# Edits to a minibinder against oligoendopeptidase F

The target was oligoendopeptidase F from Bacteroidota.

Target sequence: MKFEVCHHENNKWIESLAFFADEVKYFQTLLEEVKSKNTEEELVKEVGNLHERFRHINEVSENLLIGIKTQEKSFVDYAQNRRFLFDEQMELIHERQRSAFEMLEKDFNFTKHHLYQFLSKVL

Starting binder: MTEGDRELERMLKQIIAKVARKLAAAIRNDKGDPASRREIGILYRILVLLETRLARQQAYFAARE

Computed backbone of the complex, before any changes:
């Protein structure tokens, strides 16, 4: 893999993770409004479940963002050394980050689908 | 924008349409009592949240074209 492709992917992931964090904030607020509308025990339980799933998504997102920014910082440091070689170890780290981002994105989209199914039923 | 993203957008639009209809009905059926006012307030706030979410999602994907 070429270095510039890795760097481009990292920037795209940083943007996506920022957007996911904003989405989680809105979904958490929305769930509170839905809970305030109805006190049925099963509904309150499902709101709590979705709150926890989005909290976990946000936690994973924050950890992934730290890892990506750390790698980008290392690229700057290596380039300043004038011995920068985008090597197999850096590619392996990036591949693991890609897999983690793809899993997070799938989990987030599945959770959003679950949220919208719930909203369709209770609203 | 993936097919999954498009499906989520369709679902969100359907929920918005349903909430908008419920809000209109709540306004039409308003008895002027505290319960009616509370229901209208909750539906309105939910609608604003959903429409804001749709607009932000659309802007996000438009910027990535």
């Amino acid at each position: 893999m070429k270095f510039e492709v890795c760097h481009h992917e990292n920037n795209k992931w940083i943007e996506s993770l920022a957007f996911f964090a904003d989405e989680v904030k809105y979904f958490q607020t929305l769930l509170e409004e839905v809970k305030s509308k109805n006190t049925e025990e099963e509904l309150v339980k499902e709101v709590g479940n979705l709150h926890e799933r989005f909290r976990h998504i946000n936690e994973v997102s924050e950890n992934l963002l730290i890892g990506i920014k750390t790698q980008e910082k290392s690229f700057v440091d290596y380039a300043q050394n004038r011995r920068f070689l985008f090597d197999e170890q850096m590619e392996l780290i990036h591949e693991r980050q890609r897999s983690a981002f793809e899993m997070l994105e799938k989990d987030f989209n599945f959770t959003k689908h679950h949220l919208y199914q719930f909203l369709s039923k209770v609203l | 924008m993936t097919e999954g993203d498009r499906e989520l957008e369709r679902m969100l639009k359907q929920i918005i349409a349903k909430v908008a209809r419920k809000l209109a009905a709540a306004i039409r059926n308003d008895k002027g009592d505290p319960a009616s006012r509370r229901e209208i307030g909750i539906l309105y706030r939910i609608l604003v949240l959903l429409e804001t979410r749709l607009a932000r999602q659309q802007a996000y994907f438009a910027a990535r074209e």

All structures and binding outcomes described here were predicted by computation, and none was measured.

## M11T

Threonine replaced M11, which lay in the binder's first helix against target residues H113, Y116 and Q117. Computed binding went down, so the starting design remained the running best. T11 reached only Y116, and binder L8 lost touch with target N109. Threonine was probably too short to span the patch that methionine covered.

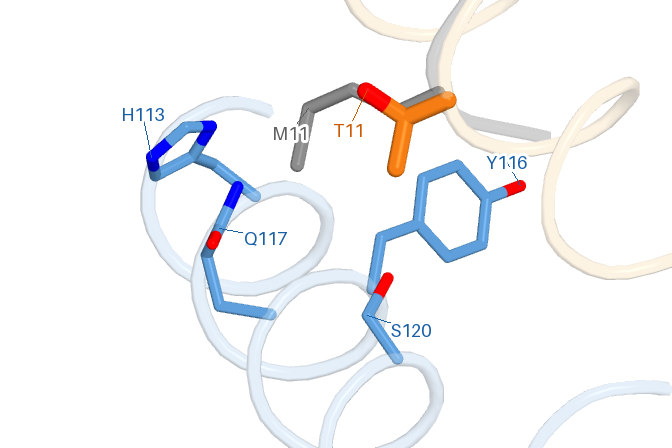
M11T beside target H113, Y116, Q117 and S120, with the old side chain gray, the new one orange and target residues blue. These views use one predicted model apiece and draw its polar contacts as dashes; the discussion ignores those that don't recur across predictions.

## L8F

Binder L8, also in the first helix, nestled among target N109, K112, H113 and Y116. With phenylalanine there, the mutant was predicted to bind more weakly and was set aside. The ring met the same residues, but binder Y60 lost its hydrogen bond to target S16, and binder K22 approached the like charge of target K37. The extra bulk may have shifted how the binder sat.

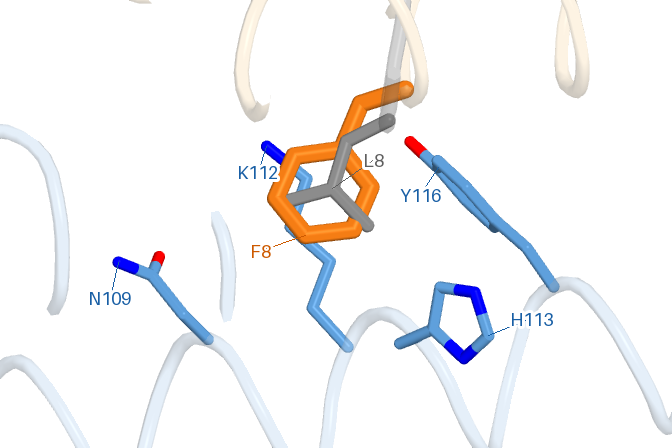
L8F with target N109, K112, H113 and Y116.

## M11I

This edit put isoleucine in place of binder M11, the neighbor of target H113, Y116 and Q117. Predicted affinity was lower, and methionine stayed. Like threonine, isoleucine touched only Y116. Since isoleucine is fully nonpolar, the two results suggested that this position needed methionine's length and flexibility.

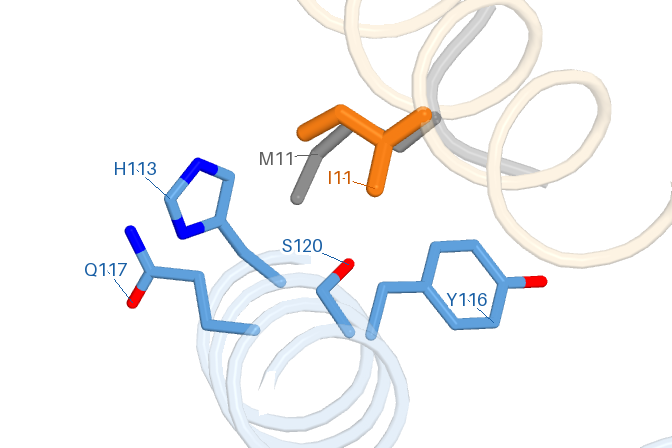
M11I near target H113, Y116, Q117 and S120.

## L49H

In the binder's second helix, L49 rested against target Y26, T29 and L30 before it was changed to histidine. The mutant was predicted to bind more tightly and became the running best. H49 kept only T29, while binder Q57 gained contact with target E23. The reduced local packing did not explain the gain, which may have come from an adjustment farther along the helix.

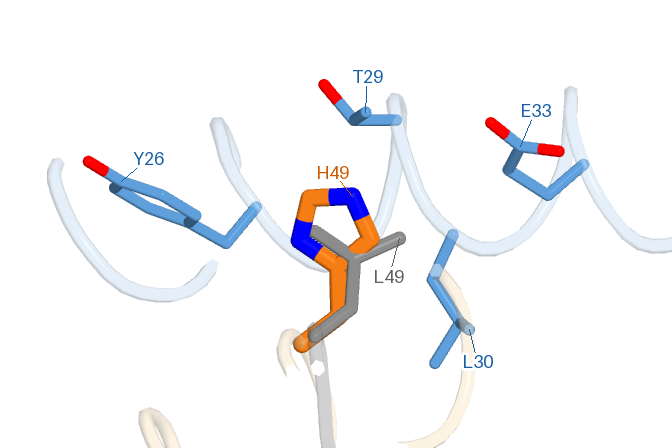
L49H alongside target Y26, T29, L30 and E33.

## L8D

Aspartate replaced binder L8 amid target N109, K112, H113 and Y116. Computed binding fell sharply, and the edit was dropped. D8 formed a hydrogen bond to H113 and still touched Y116, but left N109 and K112. Binder M11, K18 and K22 also lost interactions with target H113, S120 and L123, respectively. A short, charged side chain in place of leucine likely loosened much of the first helix.

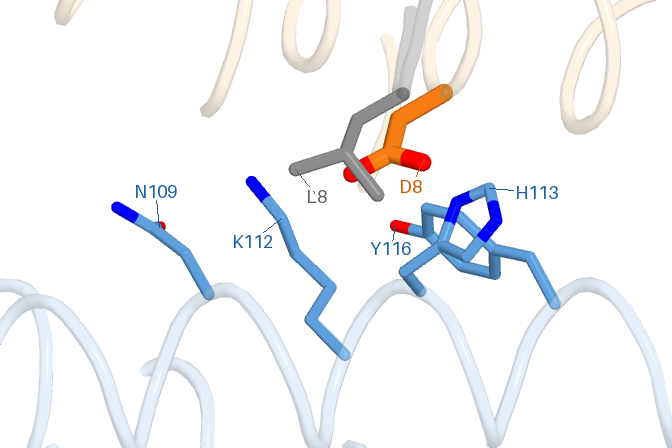
L8D among target N109, K112, H113 and Y116.

## R53I

Binder R53, in the second helix, formed salt bridges with target D22 and E23 and leaned on Y26 and F27. Changing it to isoleucine raised predicted affinity, so the running best now carried L49H and R53I. I53 gave up the salt bridges but kept both aromatic partners, and binder T52 and R56 came into contact with Y26. A compact nonpolar side chain probably let the helix settle against these rings, outweighing the lost charge pairs.

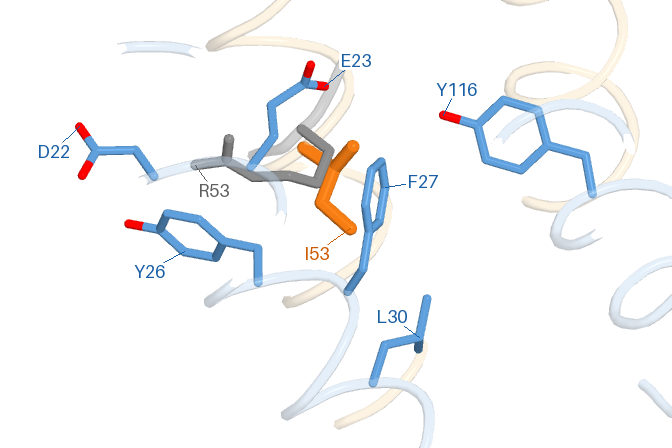
R53I with target D22, E23, Y26, F27, L30 and Y116.

## L8D in the R53I background

Aspartate was introduced into the new running best, where binder L8 still met target N109, K112, H113 and Y116. This mutant was predicted to bind far more weakly and was not kept. D8 made a salt bridge with K112 and a hydrogen bond to H113, yet binder M11 and K22 again lost their packing against target H113 and L123. The polar bonds apparently could not repay the cost of removing leucine and partly shielding a charge from water.

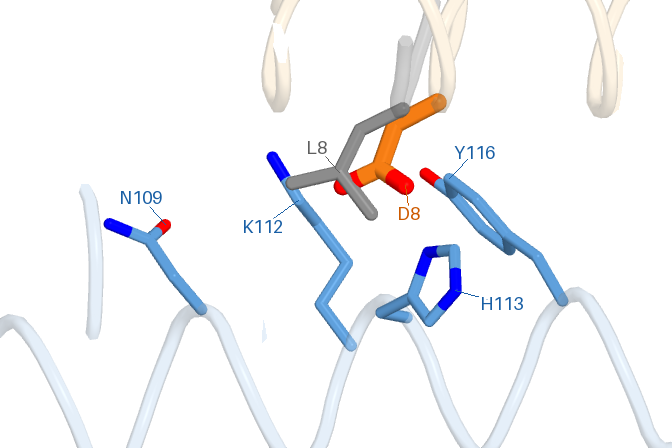
L8D beside target N109, K112, H113 and Y116.

## L8T

Threonine took the place of binder L8 against target N109, K112, H113 and Y116. Predicted affinity was much lower, leaving the running best unchanged. T8 retained all but N109, and at target E23 a salt bridge from binder R56 appeared as the Q57 contact disappeared. Because threonine is neutral, the shared problem with aspartate was probably too little hydrophobic surface.

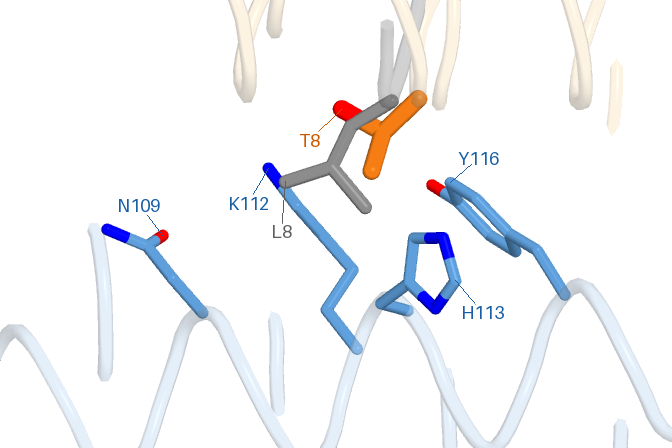
L8T and target N109, K112, H113 and Y116.

## Y60E

Near the end of the second helix, binder Y60 hydrogen-bonded to target S16 and lay against S16 and F19. When it became glutamate, computed binding went down, so tyrosine was retained. E60 touched only F19, binder R64 lost its own hydrogen bond to S16, and binder Q57 parted from target E23. A flexible acid was likely a poor substitute for a broad ring beside F19.

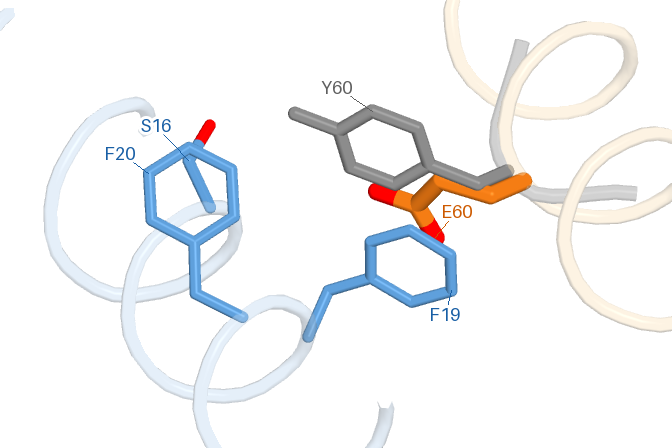
Y60E near target S16, F19 and F20.

## L8Q

Binder L8, in contact with target N109, K112, H113 and Y116, was exchanged for glutamine. The mutant had far lower predicted affinity and was discarded. Q8 hydrogen-bonded to K112 and the backbone of N109 and stayed against Y116, but lost H113. Once more, added hydrogen bonds seemed unable to replace leucine's nonpolar fit.

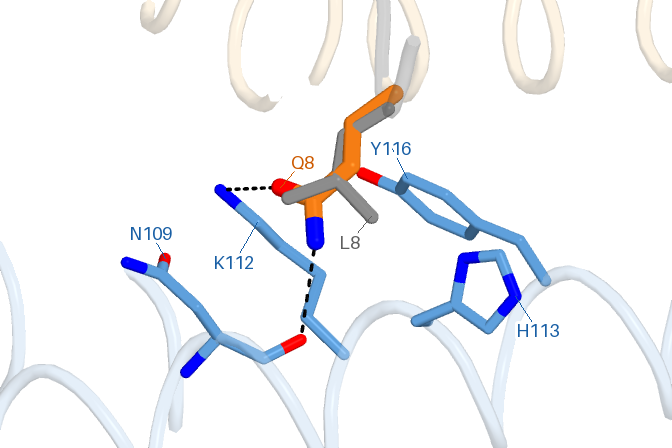
L8Q amid target N109, K112, H113 and Y116.

## R38L

Leucine replaced binder R38, a second-helix residue that only grazed target S36 in the running best. Computed binding was essentially unchanged, and the edit was not carried forward. L38 found no lasting partner on the target, which suggested that the position lay at the margin of the interface.

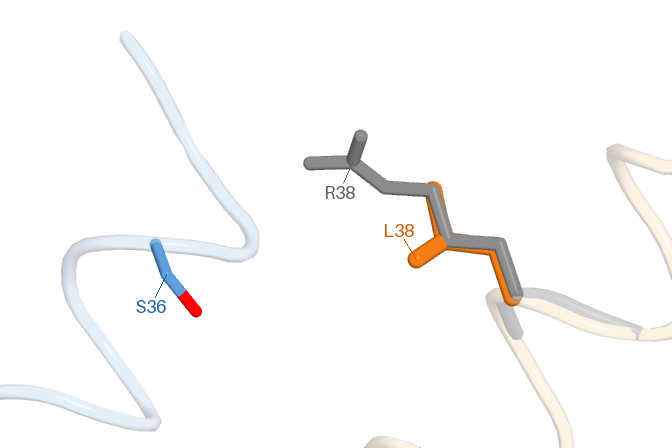
R38L beside target S36.

## R38H

The same binder arginine, with its faint contact to target S36, was changed to histidine. Predicted affinity stayed about level, and the running best kept R38. Histidine did not engage the target consistently either. With charged, aliphatic and aromatic side chains faring alike, this position probably contributed little.

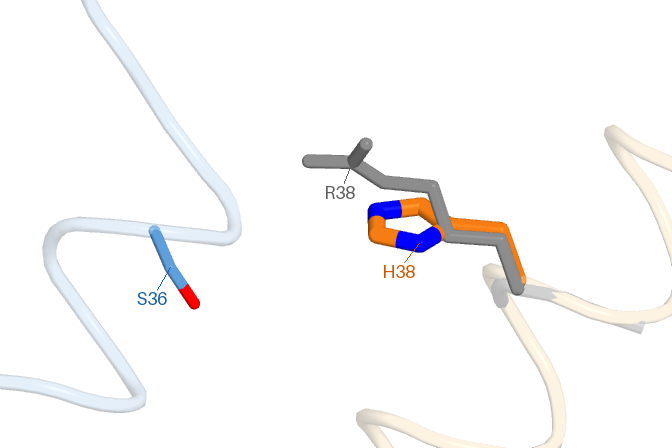
R38H near target S36.

## H49L

Binder H49, which touched only target T29, was returned to leucine while I53 stayed in place. Computed binding went up, and this mutant became the running best. L49 contacted both T29 and L30, and binder L43 came against target K37.

Histidine had been favored when the binder carried R53, whereas leucine was favored with I53. Positions 49 and 53 lie about one helical turn apart, so the preference at one plausibly depended on the other. L49 and I53 may have formed a continuous nonpolar surface facing target Y26, F27 and L30.

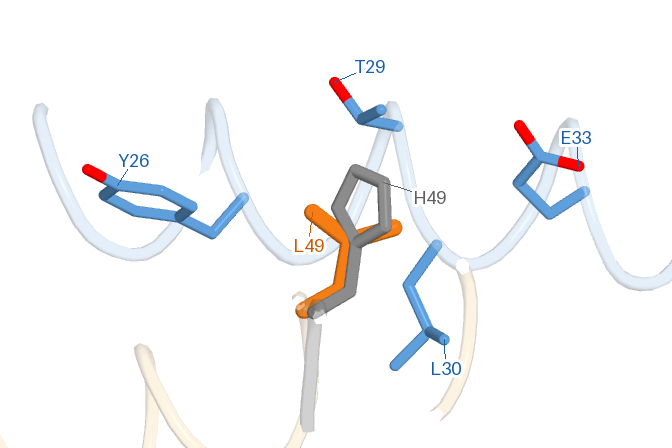
H49L with target Y26, T29, L30 and E33.

## L50Y

Tyrosine replaced binder L50, which sat in the second helix against target L30. The mutant was predicted to bind much more weakly, so leucine stayed. Y50 extended to target L119 and L123 as well as L30, while binder I15 lost its contact with L119. The larger ring probably crowded a space shared with the first helix and may have buried its hydroxyl among leucines.

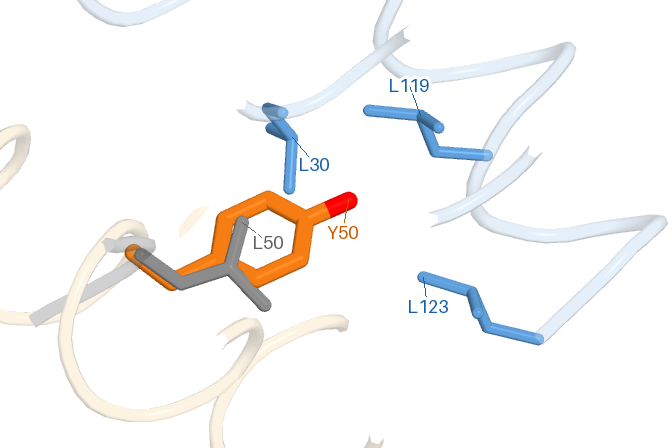
L50Y among target L30, L119 and L123.

## Y60W

Binder Y60, hydrogen-bonded to target S16 and resting on F19, was changed to tryptophan. There was no appreciable change in predicted affinity, and the running best kept tyrosine. W60 covered target E15, S16 and F19 without the hydrogen bond. Binder R64 lost its bond to S16 but also moved clear of the like charge on target K12. These gains and losses may have roughly cancelled.

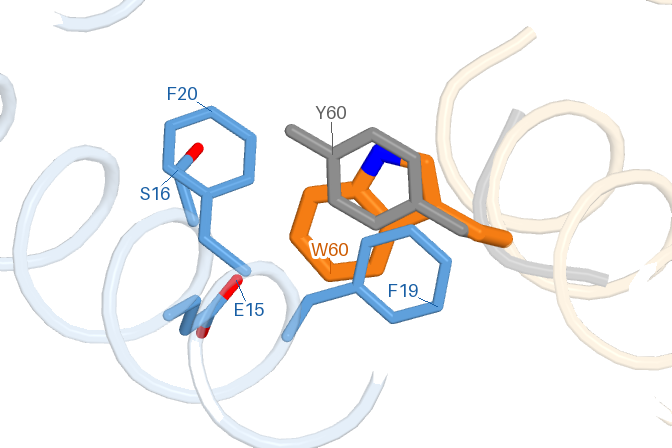
Y60W alongside target E15, S16, F19 and F20.

## Y60Q

This edit swapped binder Y60, the partner of target S16 and F19, for glutamine. Computed binding declined, and the edit was not kept. Q60 touched only F19, and binder Q57 lost target E23, as had happened with glutamate. That a neutral side chain behaved like the acid pointed to the missing aromatic ring as the likely cause.

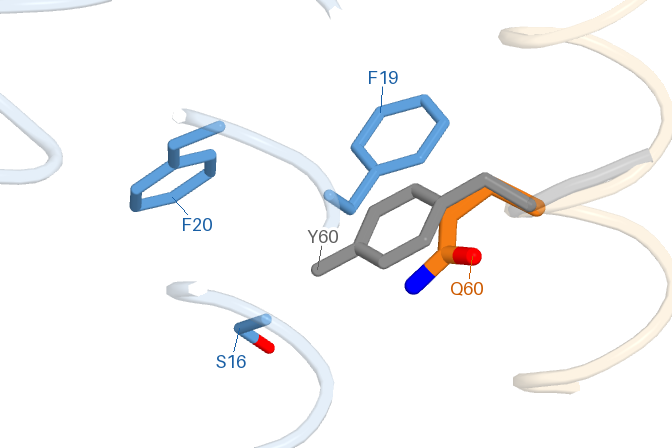
Y60Q with target S16, F19 and F20.

## The final design: R53I

The overall best design differed from the start only by R53I, since L49H had been adopted and later reversed. It was predicted to bind far more tightly than the starting binder, and its interface was modelled with confidence.

Final binder: MTEGDRELERMLKQIIAKVARKLAAAIRNDKGDPASRREIGILYRILVLLETILARQQAYFAARE

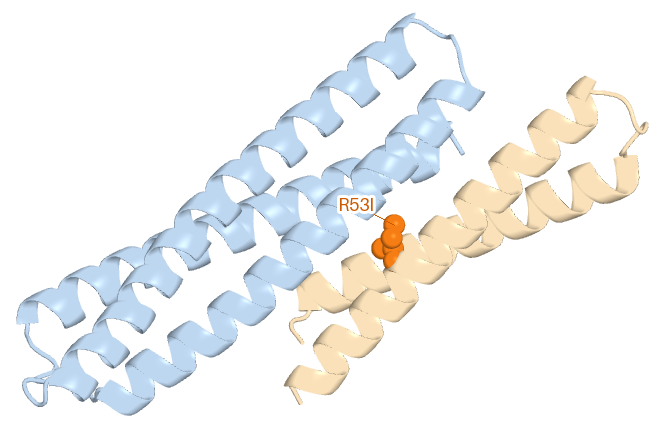
The final complex, with the target pale blue, the binder pale orange and the side chain changed by R53I as orange spheres.

## What the predictions favored

On the binder's first helix, the predictions favored nonpolar L8, M11, L12 and I15 around target Y116. Position 8 did best with leucine: phenylalanine lowered computed binding, and polar or acidic residues lowered it greatly, even when they added hydrogen bonds. Position 11 favored long, flexible methionine over shorter, branched residues. Binder K18, V19 and K22 met target L123, though they, like L12 and I15, were never edited.

On the second helix, the predictions favored isoleucine at 53 against target Y26 and F27 and, given that isoleucine, leucine at 49 against target T29 and L30. Position 50 was better served by leucine than by bulky tyrosine. Position 60 favored an aromatic ring beside target S16 and F19, while position 38 tolerated both replacements tried. The edits to avoid were those that put polar side chains at 8 or 60, shortened the reach of 11, or placed large rings at 8 or 50.